The target is a Zn-ribbon motif protein, or possibly one domain of it. The site bound by the nanobody (VHH) is made mostly of loops, with a few strand residues.

Target sequence: MAKPNKKGPSRTVDVFCAKCKAQLFKYRKGGKGALIKCFKERIVEDNTKIPCTCPECGQIFARDTLVRGAPAFKMVGGKVTFK

Starting nanobody: EVQLVESGGGLVQPGGSLRLSCAASGRTSSIIYMAWYRQAPGKGRELVAGIDTSGRTLYADSVKGRFTISRDNAKNTLYLQMNSLRPEDTAVYYCVAQADSPYSSRSGYPDIVDYWGQGTLVTVSS

Here is the predicted structure of the unmutated complex.
Amino acid sequence: MAKPNKKGPSRTVDVFCAKCKAQLFKYRKGGKGALIKCFKERIVEDNTKIPCTCPECGQIFARDTLVRGAPAFKMVGGKVTFK
Amino acid sequence: EVQLVESGGGLVQPGGSLRLSCAASGRTSSIIYMAWYRQAPGKGRELVAGIDTSGRTLYADSVKGRFTISRDNAKNTLYLQMNSLRPEDTAVYYCVAQADSPYSSRSGYPDIVDYWGQGTLVTVSS
């Protein structure tokens, strides 16, 4: 049986605007839970034009923050989904 | 609280121009993004243009090259210059501000509140 990979992000998820369903970015997600904070270094294929703002409907979905000194987005509750 | 009041709508012929204004008052320092949305009869609301506090803009594809969003921070006023108007631009136009909430979320998530103006009707017809 192969050991689970416990180091770093284990999968890439597609992140969508909850309001209009536009794809916002891809994210290398490390855990199974809700998408609470997104480290900028793990964001892949960013489709936004104004940071933290849906390019199709204009909904702000996150705010800039630092998590233990690393640049991140703190997600606004209920504004994104992922698969 | 933020209050938004639109003006400048009206009847105009195809190919004409209008300039919409939106005066913001109240807790305007909490505003982080402003936009124009529109709603044609029987359709959903759609984003027309947006601008953030640094002046970065975005536009719906249907209005690029014809509409220009701008903001006068000293007057707390948002503008939409609409040129080369077409009948399909007919809609109620809304000014929208997205601002930091005055209320804390229990979960610690940032909370963003939308404020909407009353709307101003733009009719493009011969």
């Amino acid at each position: 049986m192969a050991k689970p990979n416990k180091k770093g992000p284990s999968r890439t998820v597609d992140v969508f605007c909850a309001k209009c369903k536009a794809q916002l970015f891809k994210y290398r997600k490390g855990g199974k839970g809700a998408l609470i904070k997104c480290f900028k270094e793990r964001i892949v294929e960013d489709n936004t034009k104004i940071p933290c703002t849906c390019p199709e409907c204009g909904q702000i979905f996150a705010r800039d923050t630092l998590v233990r000194g690393a640049p991140a987005f703190k997600m606004v509750g209920g504004k994104v989904t992922f698969k | 609280e933020v209050q938004l009041v639109e003006s400048g709508g009206g009847l105009v012929q195809p190919g004409g121009s209008l300039r919409l204004s939106c005066a913001a008052s109240g807790r305007t320092s909490s505003i982080i993004y402003m936009a124009w949305y529109r709603q044609a009869p029987g359709k959903g609301r759609e984003l027309v243009a947006g601008i953030d506090t640094s002046g970065r803009t975005l536009y719906a594809d249907s209005v690029k090259g014809r509409f220009t969003i701008s903001r006068d921070n000293a007057k707390n006023t948002l503008y939409l210059q609409m040129n080369s108007l077409r009948p399909e631009d007919t809609a109620v136009y809304y000014c929208v501000a997205q601002a930091d909430s005055p209320y804390s979320s229990r979960s610690g998530y940032p909370d963003i509140v939308d404020y909407w103006g009353q709307g101003t009707l733009v009719t493009v017809s011969s």

Numbering is sequential along each chain and follows no antibody scheme. All structures and effects here are computed rather than measured, by comparing how a structure prediction model rates each interface.

The target's loop from K49 to I60 meets the binder's CDR1, CDR2 and framework residues Y37 and L47. CDR3 shares the end of that loop and reaches across to target I36, R63 and K74 to G77. Each round modifies the current lead, the best design so far.

## Round 1: R56K and L58F

Together, the CDR2 replacements R56K and L58F are expected to reduce affinity greatly. In the starting design, R56 rests against target P51 and L58 against target I50. The variant cannot be placed reliably on the target, so its contacts are unknown, and this round does not apportion the loss.

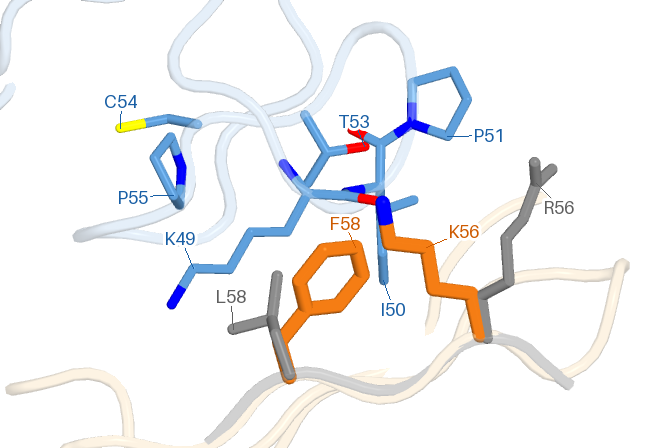
L58F and R56K laid onto the earlier pose near target I50, P51 and P55, with old side chains gray, new ones orange and target residues blue. Throughout, dashed lines are the polar contacts of just the one model drawn; the text counts only contacts that most of the models share.

## Round 2: L58I

With L58I alone, predicted binding is far weaker. Leucine lies against target I50, whereas the isoleucine variant has no dependable binding geometry. The two are equal in size and both hydrophobic, which suggests that branching next to the backbone fits poorly here.

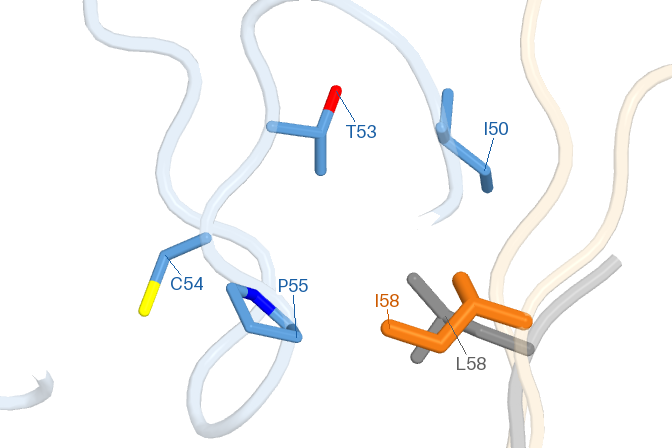
L58I beside target I50, T53, C54 and P55.

## Round 3: I112Y

The CDR3 replacement I112Y makes predicted binding much weaker. Isoleucine sits on a hydrophobic patch formed by target I60 and V76. A long ring with a polar tip may not fit there, although the modelled complex is too uncertain to show a clash.

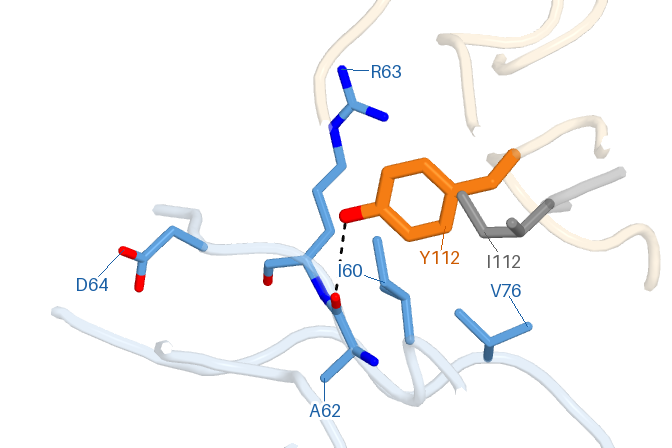
I112Y near target I60, R63 and V76.

## Round 4: G50F and Y109T

G50F in CDR2 and Y109T in CDR3 are expected to reduce affinity sharply. Binder G50 only grazes target I50, while Y109 covers target I36 and G77. No clear binding mode emerges afterward. Added bulk at the first position or lost reach at the second could be responsible.

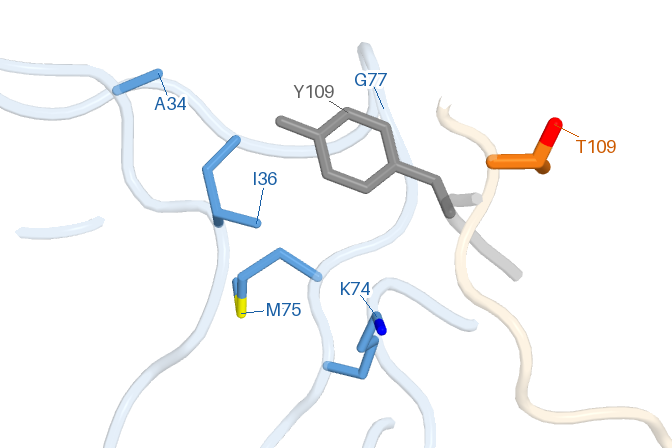
Y109T near target I36, K74, M75 and G77.

## Round 5: D52V and G108Q

Predicted binding is weaker with D52V and G108Q. In the current lead, D52 of CDR2 touches target I50, and the backbone of G108 in CDR3 hydrogen-bonds to target K74. Glycine may allow a loop shape that glutamine disfavors, but the variant's placement is uncertain and the valine may also contribute.

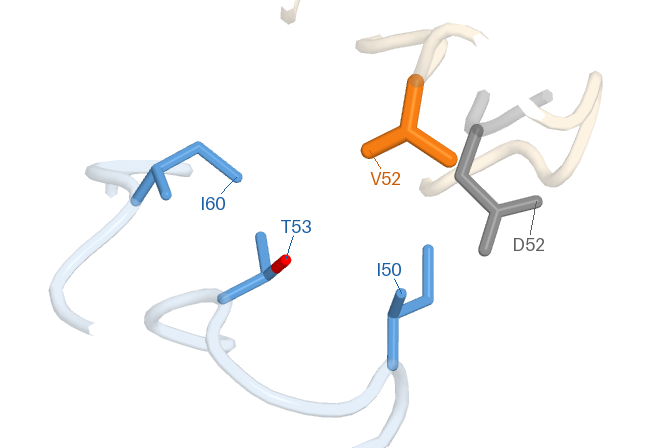
D52V beside target I50, T53 and I60.

## Round 6: L58W and Y109M

Combining L58W with Y109M gives far weaker predicted binding. A bulky indole replaces the leucine on target I50, and a flexible chain replaces the ring on target I36 and G77. Either might spoil the fit, and no trustworthy complex is available to decide. The starting design remains the current lead.

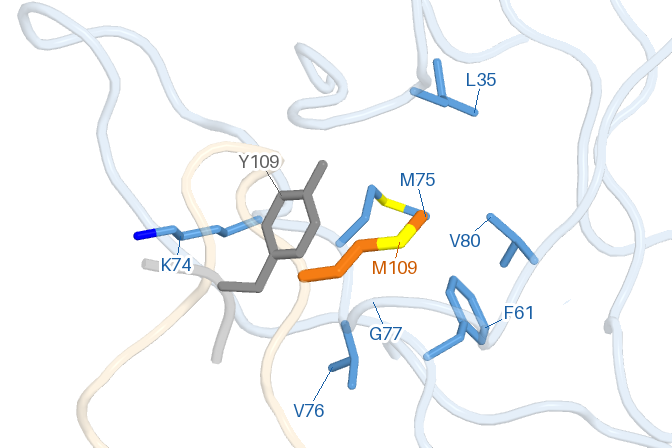
Y109M laid onto the earlier pose near target L35, K74, M75, V76 and G77.

## Round 7: Y33L

In CDR1, Y33L is expected to enhance affinity. Tyrosine spreads over target I50, T53, G58 and I60, whereas leucine keeps only the contact with I50. A broader footprint is therefore not always favored: the ring may crowd this loop where a smaller hydrophobic group sits comfortably. Y33L is carried forward.

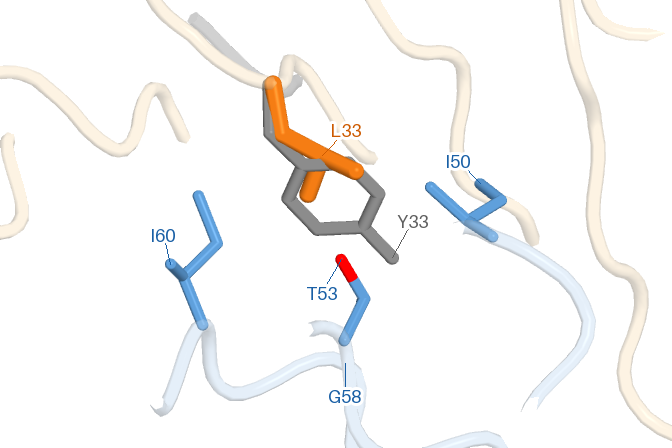
Y33L among target I50, T53, G58 and I60.

## Round 8: R56K

On its own, R56K leaves predicted binding far weaker. Arginine leans on target P51, and with lysine the nanobody has no well-defined position. Both are positively charged, so arginine's length or flat guanidinium group probably matters beyond its charge.

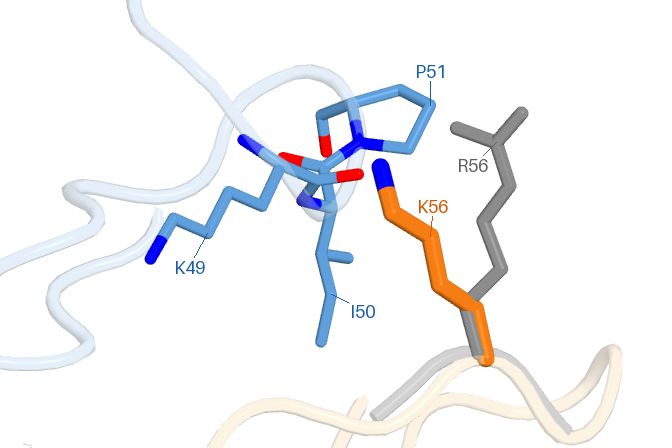
R56K laid onto the earlier pose beside target K49, I50 and P51.

## Round 9: Q98L and Y109F

The CDR3 pair Q98L and Y109F is expected to reduce affinity substantially. Q98 hydrogen-bonds to target Q59 and to the backbone of target G58 and I60, which a leucine side chain cannot do. Y109, resting on target I36, loses just its hydroxyl. Chemistry points toward the lost amide, but the replacements are not separated and the new contacts are unresolved.

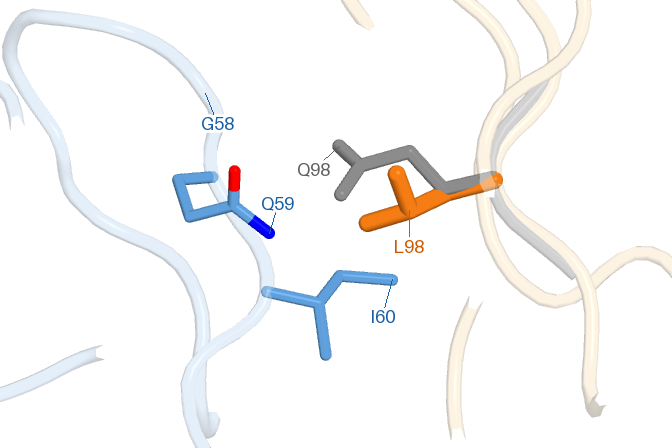
Q98L laid onto the earlier pose beside target G58, Q59 and I60.

## Round 10: I32L, G50L and R106K

With I32L, G50L and R106K, one in each CDR, predicted binding is stronger. Residue 32 keeps its contact with target I60 but leaves R63. Binder L50 brushes target I50, T53 and G58, where glycine only approached I50. Residue 106 has no lasting target contact before or after.

The neighbors also rearrange. Binder L33 and L58 leave target I50 as R56 takes it up, L58 moves onto target P55, and Y109 gains target K74. The benefit may come from this repacking, and no single replacement can claim it. All three enter the current lead.

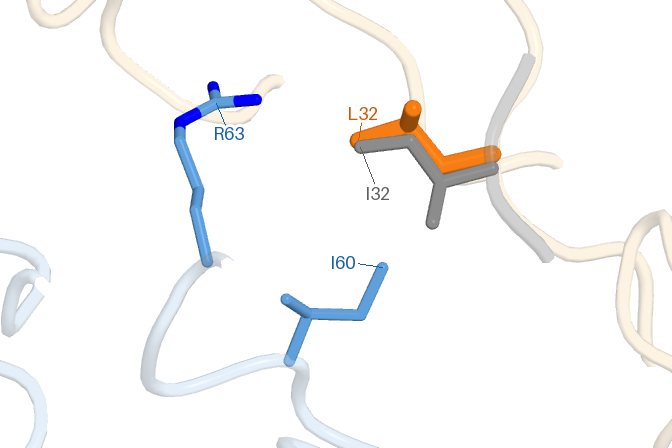
I32L beside target I60 and R63.

## Round 11: L32F and D52S

L32F with D52S makes predicted binding much weaker. Beforehand, L32 lies on target I60 and D52 only skims target I50. Phenylalanine may be too large, or aspartate may help shape CDR2, but without a reliable arrangement for the variant both ideas remain conjecture.

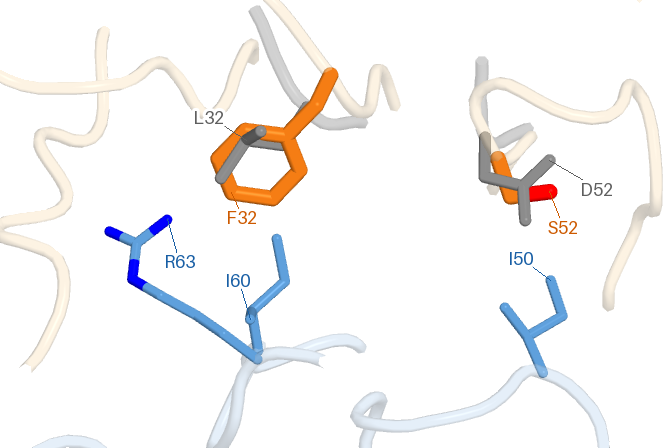
L32F and D52S laid onto the earlier pose near target I50, I60 and R63.

## Round 12: P110A and D111E

The adjacent CDR3 replacements P110A and D111E are expected to enhance affinity. P110 touches target R63 and hydrogen-bonds to it through the binder backbone. A110 gives up that bond but nestles against target R63, K74 and V76, and forms backbone-to-backbone hydrogen bonds with target M75 and G77. Alanine has the backbone NH that proline lacks, which plausibly helps this pairing.

Residue 111 goes from grazing target R63 to having no steady contact, while Y109 trades target K74 for M75 and G77. The contacts point to alanine, though it is not tested alone. Both replacements are kept.

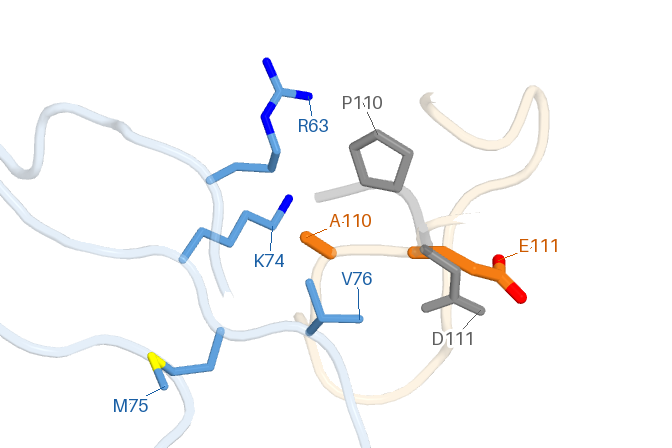
P110A and D111E near target R63, K74, M75 and V76, with the old binder laid onto the new pose.

## Round 13: T57D, L58Y and S107R

Predicted binding is weaker after T57D, L58Y and S107R. Y58 retains leucine's contacts with target K49 and P55 and adds a hydrogen bond to the P55 backbone. Binder residues 57 and 107 still only graze target I50 and I36, respectively. These contacts do not explain the loss.

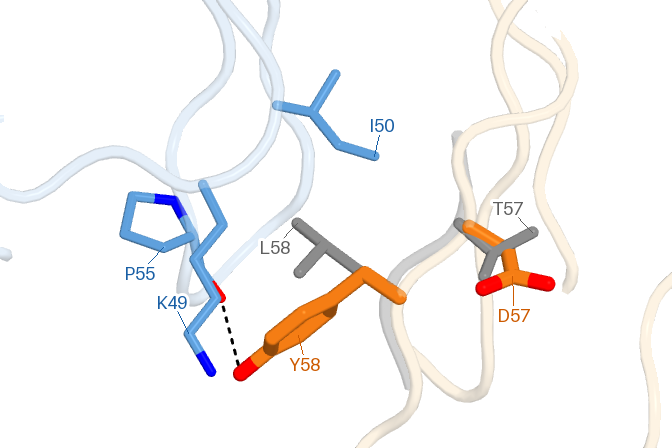
L58Y and T57D beside target K49, I50 and P55.

## Round 14: S107I

S107I leaves predicted binding essentially unchanged. Serine scarcely reaches target I36, and isoleucine makes no persistent contact, so this CDR3 side chain appears peripheral. The current lead keeps serine.

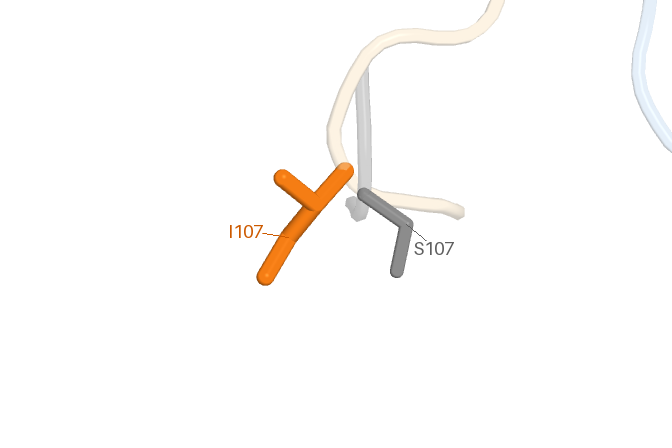
S107I, with no target residue close enough to be drawn.

## Round 15: L32I, Q98W and S107G

Together, L32I, Q98W and S107G are expected to reduce affinity greatly. Residue 32 still meets target I60 and R63, and residue 107 still skirts target I36. W98 stays against target I60 but loses glutamine's hydrogen bonds to G58, Q59 and I60, and binder L33 slips off target T53. The missing bonds are the likeliest cause, though the replacement at 98 is not isolated.

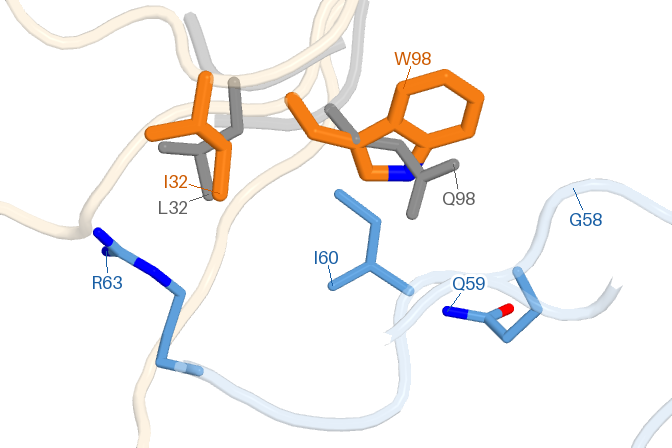
Q98W and L32I near target G58, Q59, I60 and R63.

## Round 16: L33Y and R56M

Pairing L33Y with R56M yields weaker predicted binding. Like arginine, M56 lies against target I50 and P51. Binder L33 touches target T53 and I60, while Y33 touches G58 and I60 and hydrogen-bonds to the G58 backbone. Binder Q98 loses its own bond to that backbone, so tyrosine may compete with it. This agrees with round 7, although methionine may share the blame.

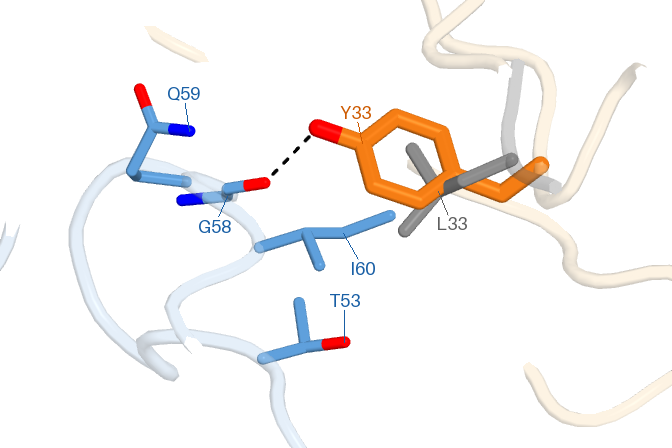
L33Y among target T53, G58, Q59 and I60.

## Round 17: L50G and Q98R

L50G and Q98R are expected to reduce affinity. R98 preserves the hydrogen bond to the target G58 backbone and still touches target Q59 and I60, but no longer bonds to them. Binder G50 falls short of target T53 and G58. Nearby, binder L33 shifts from target T53 to I50, which R56 leaves. Both lost bonds and altered packing may count.

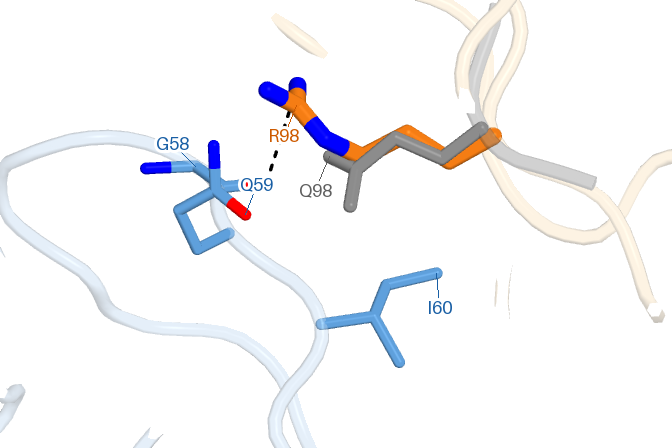
Q98R beside target G58, Q59 and I60.

## Round 18: D100Y

With D100Y in CDR3, predicted binding is weaker. Aspartate forms a salt bridge with target R63, whereas tyrosine merely lies against it. A neutral ring apparently does not make up for the lost charge pair, and D100 stays.

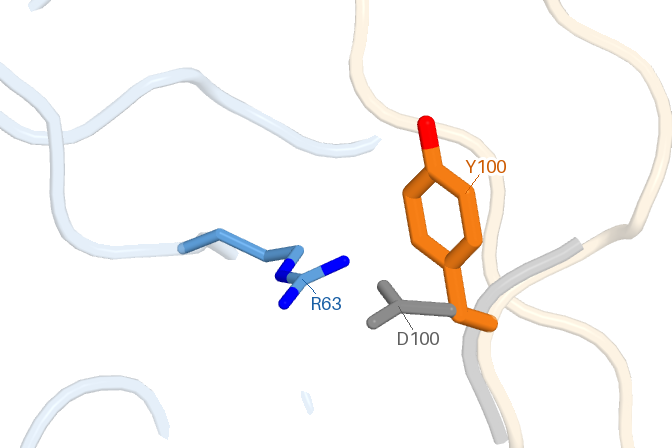
D100Y beside target R63.

## What the predictions favor

The best design overall comes from round 12 and carries I32L, Y33L, G50L, R106K, P110A and D111E. Its interface is modelled with confidence, and its predicted binding is far stronger than that of the start.

Final nanobody: EVQLVESGGGLVQPGGSLRLSCAASGRTSSILLMAWYRQAPGKGRELVALIDTSGRTLYADSVKGRFTISRDNAKNTLYLQMNSLRPEDTAVYYCVAQADSPYSSKSGYAEIVDYWGQGTLVTVSS

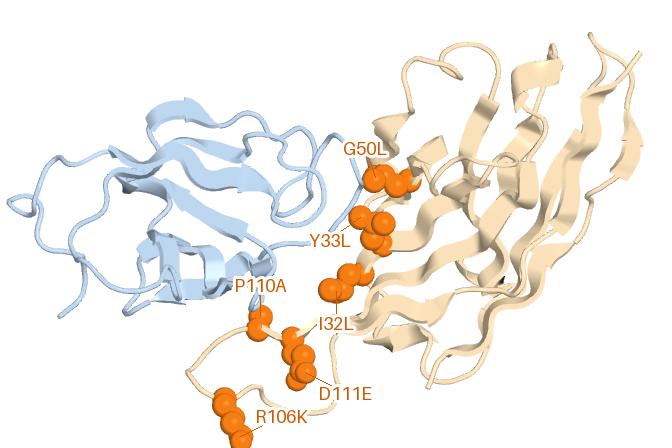
The final complex, with the target pale blue, the binder pale orange and side chains that differ from the start as orange spheres.

The predictions favor medium-sized aliphatic side chains around target I60, supplied by binder L32, L33 and I112. Along the same target loop, they favor arginine at binder 56 over I50 and P51, and leucine at binder 58 against K49 and P55. Framework Y37 and L47 meet target C57, and binder K64 lies near the like charge of target K49, but these positions are untested.

In CDR3, the preferred pattern is glutamine at 98 to bond with target G58 to I60, aspartate at 100 to pair with target R63, and tyrosine at 109 over target I36 and M75 to G77. Alanine at 110, introduced alongside E111, offers a backbone able to pair with the target's. The evidence for 32, 98, 109 and 110 comes only from combined replacements.

The predictions argue against tyrosine at binder 33, 100 or 112, against giving up the amide at 98, and against even the conservative R56K and L58I. What they favor for this target is closely fitted hydrophobic side chains, with polar partners for its exposed backbone and its R63.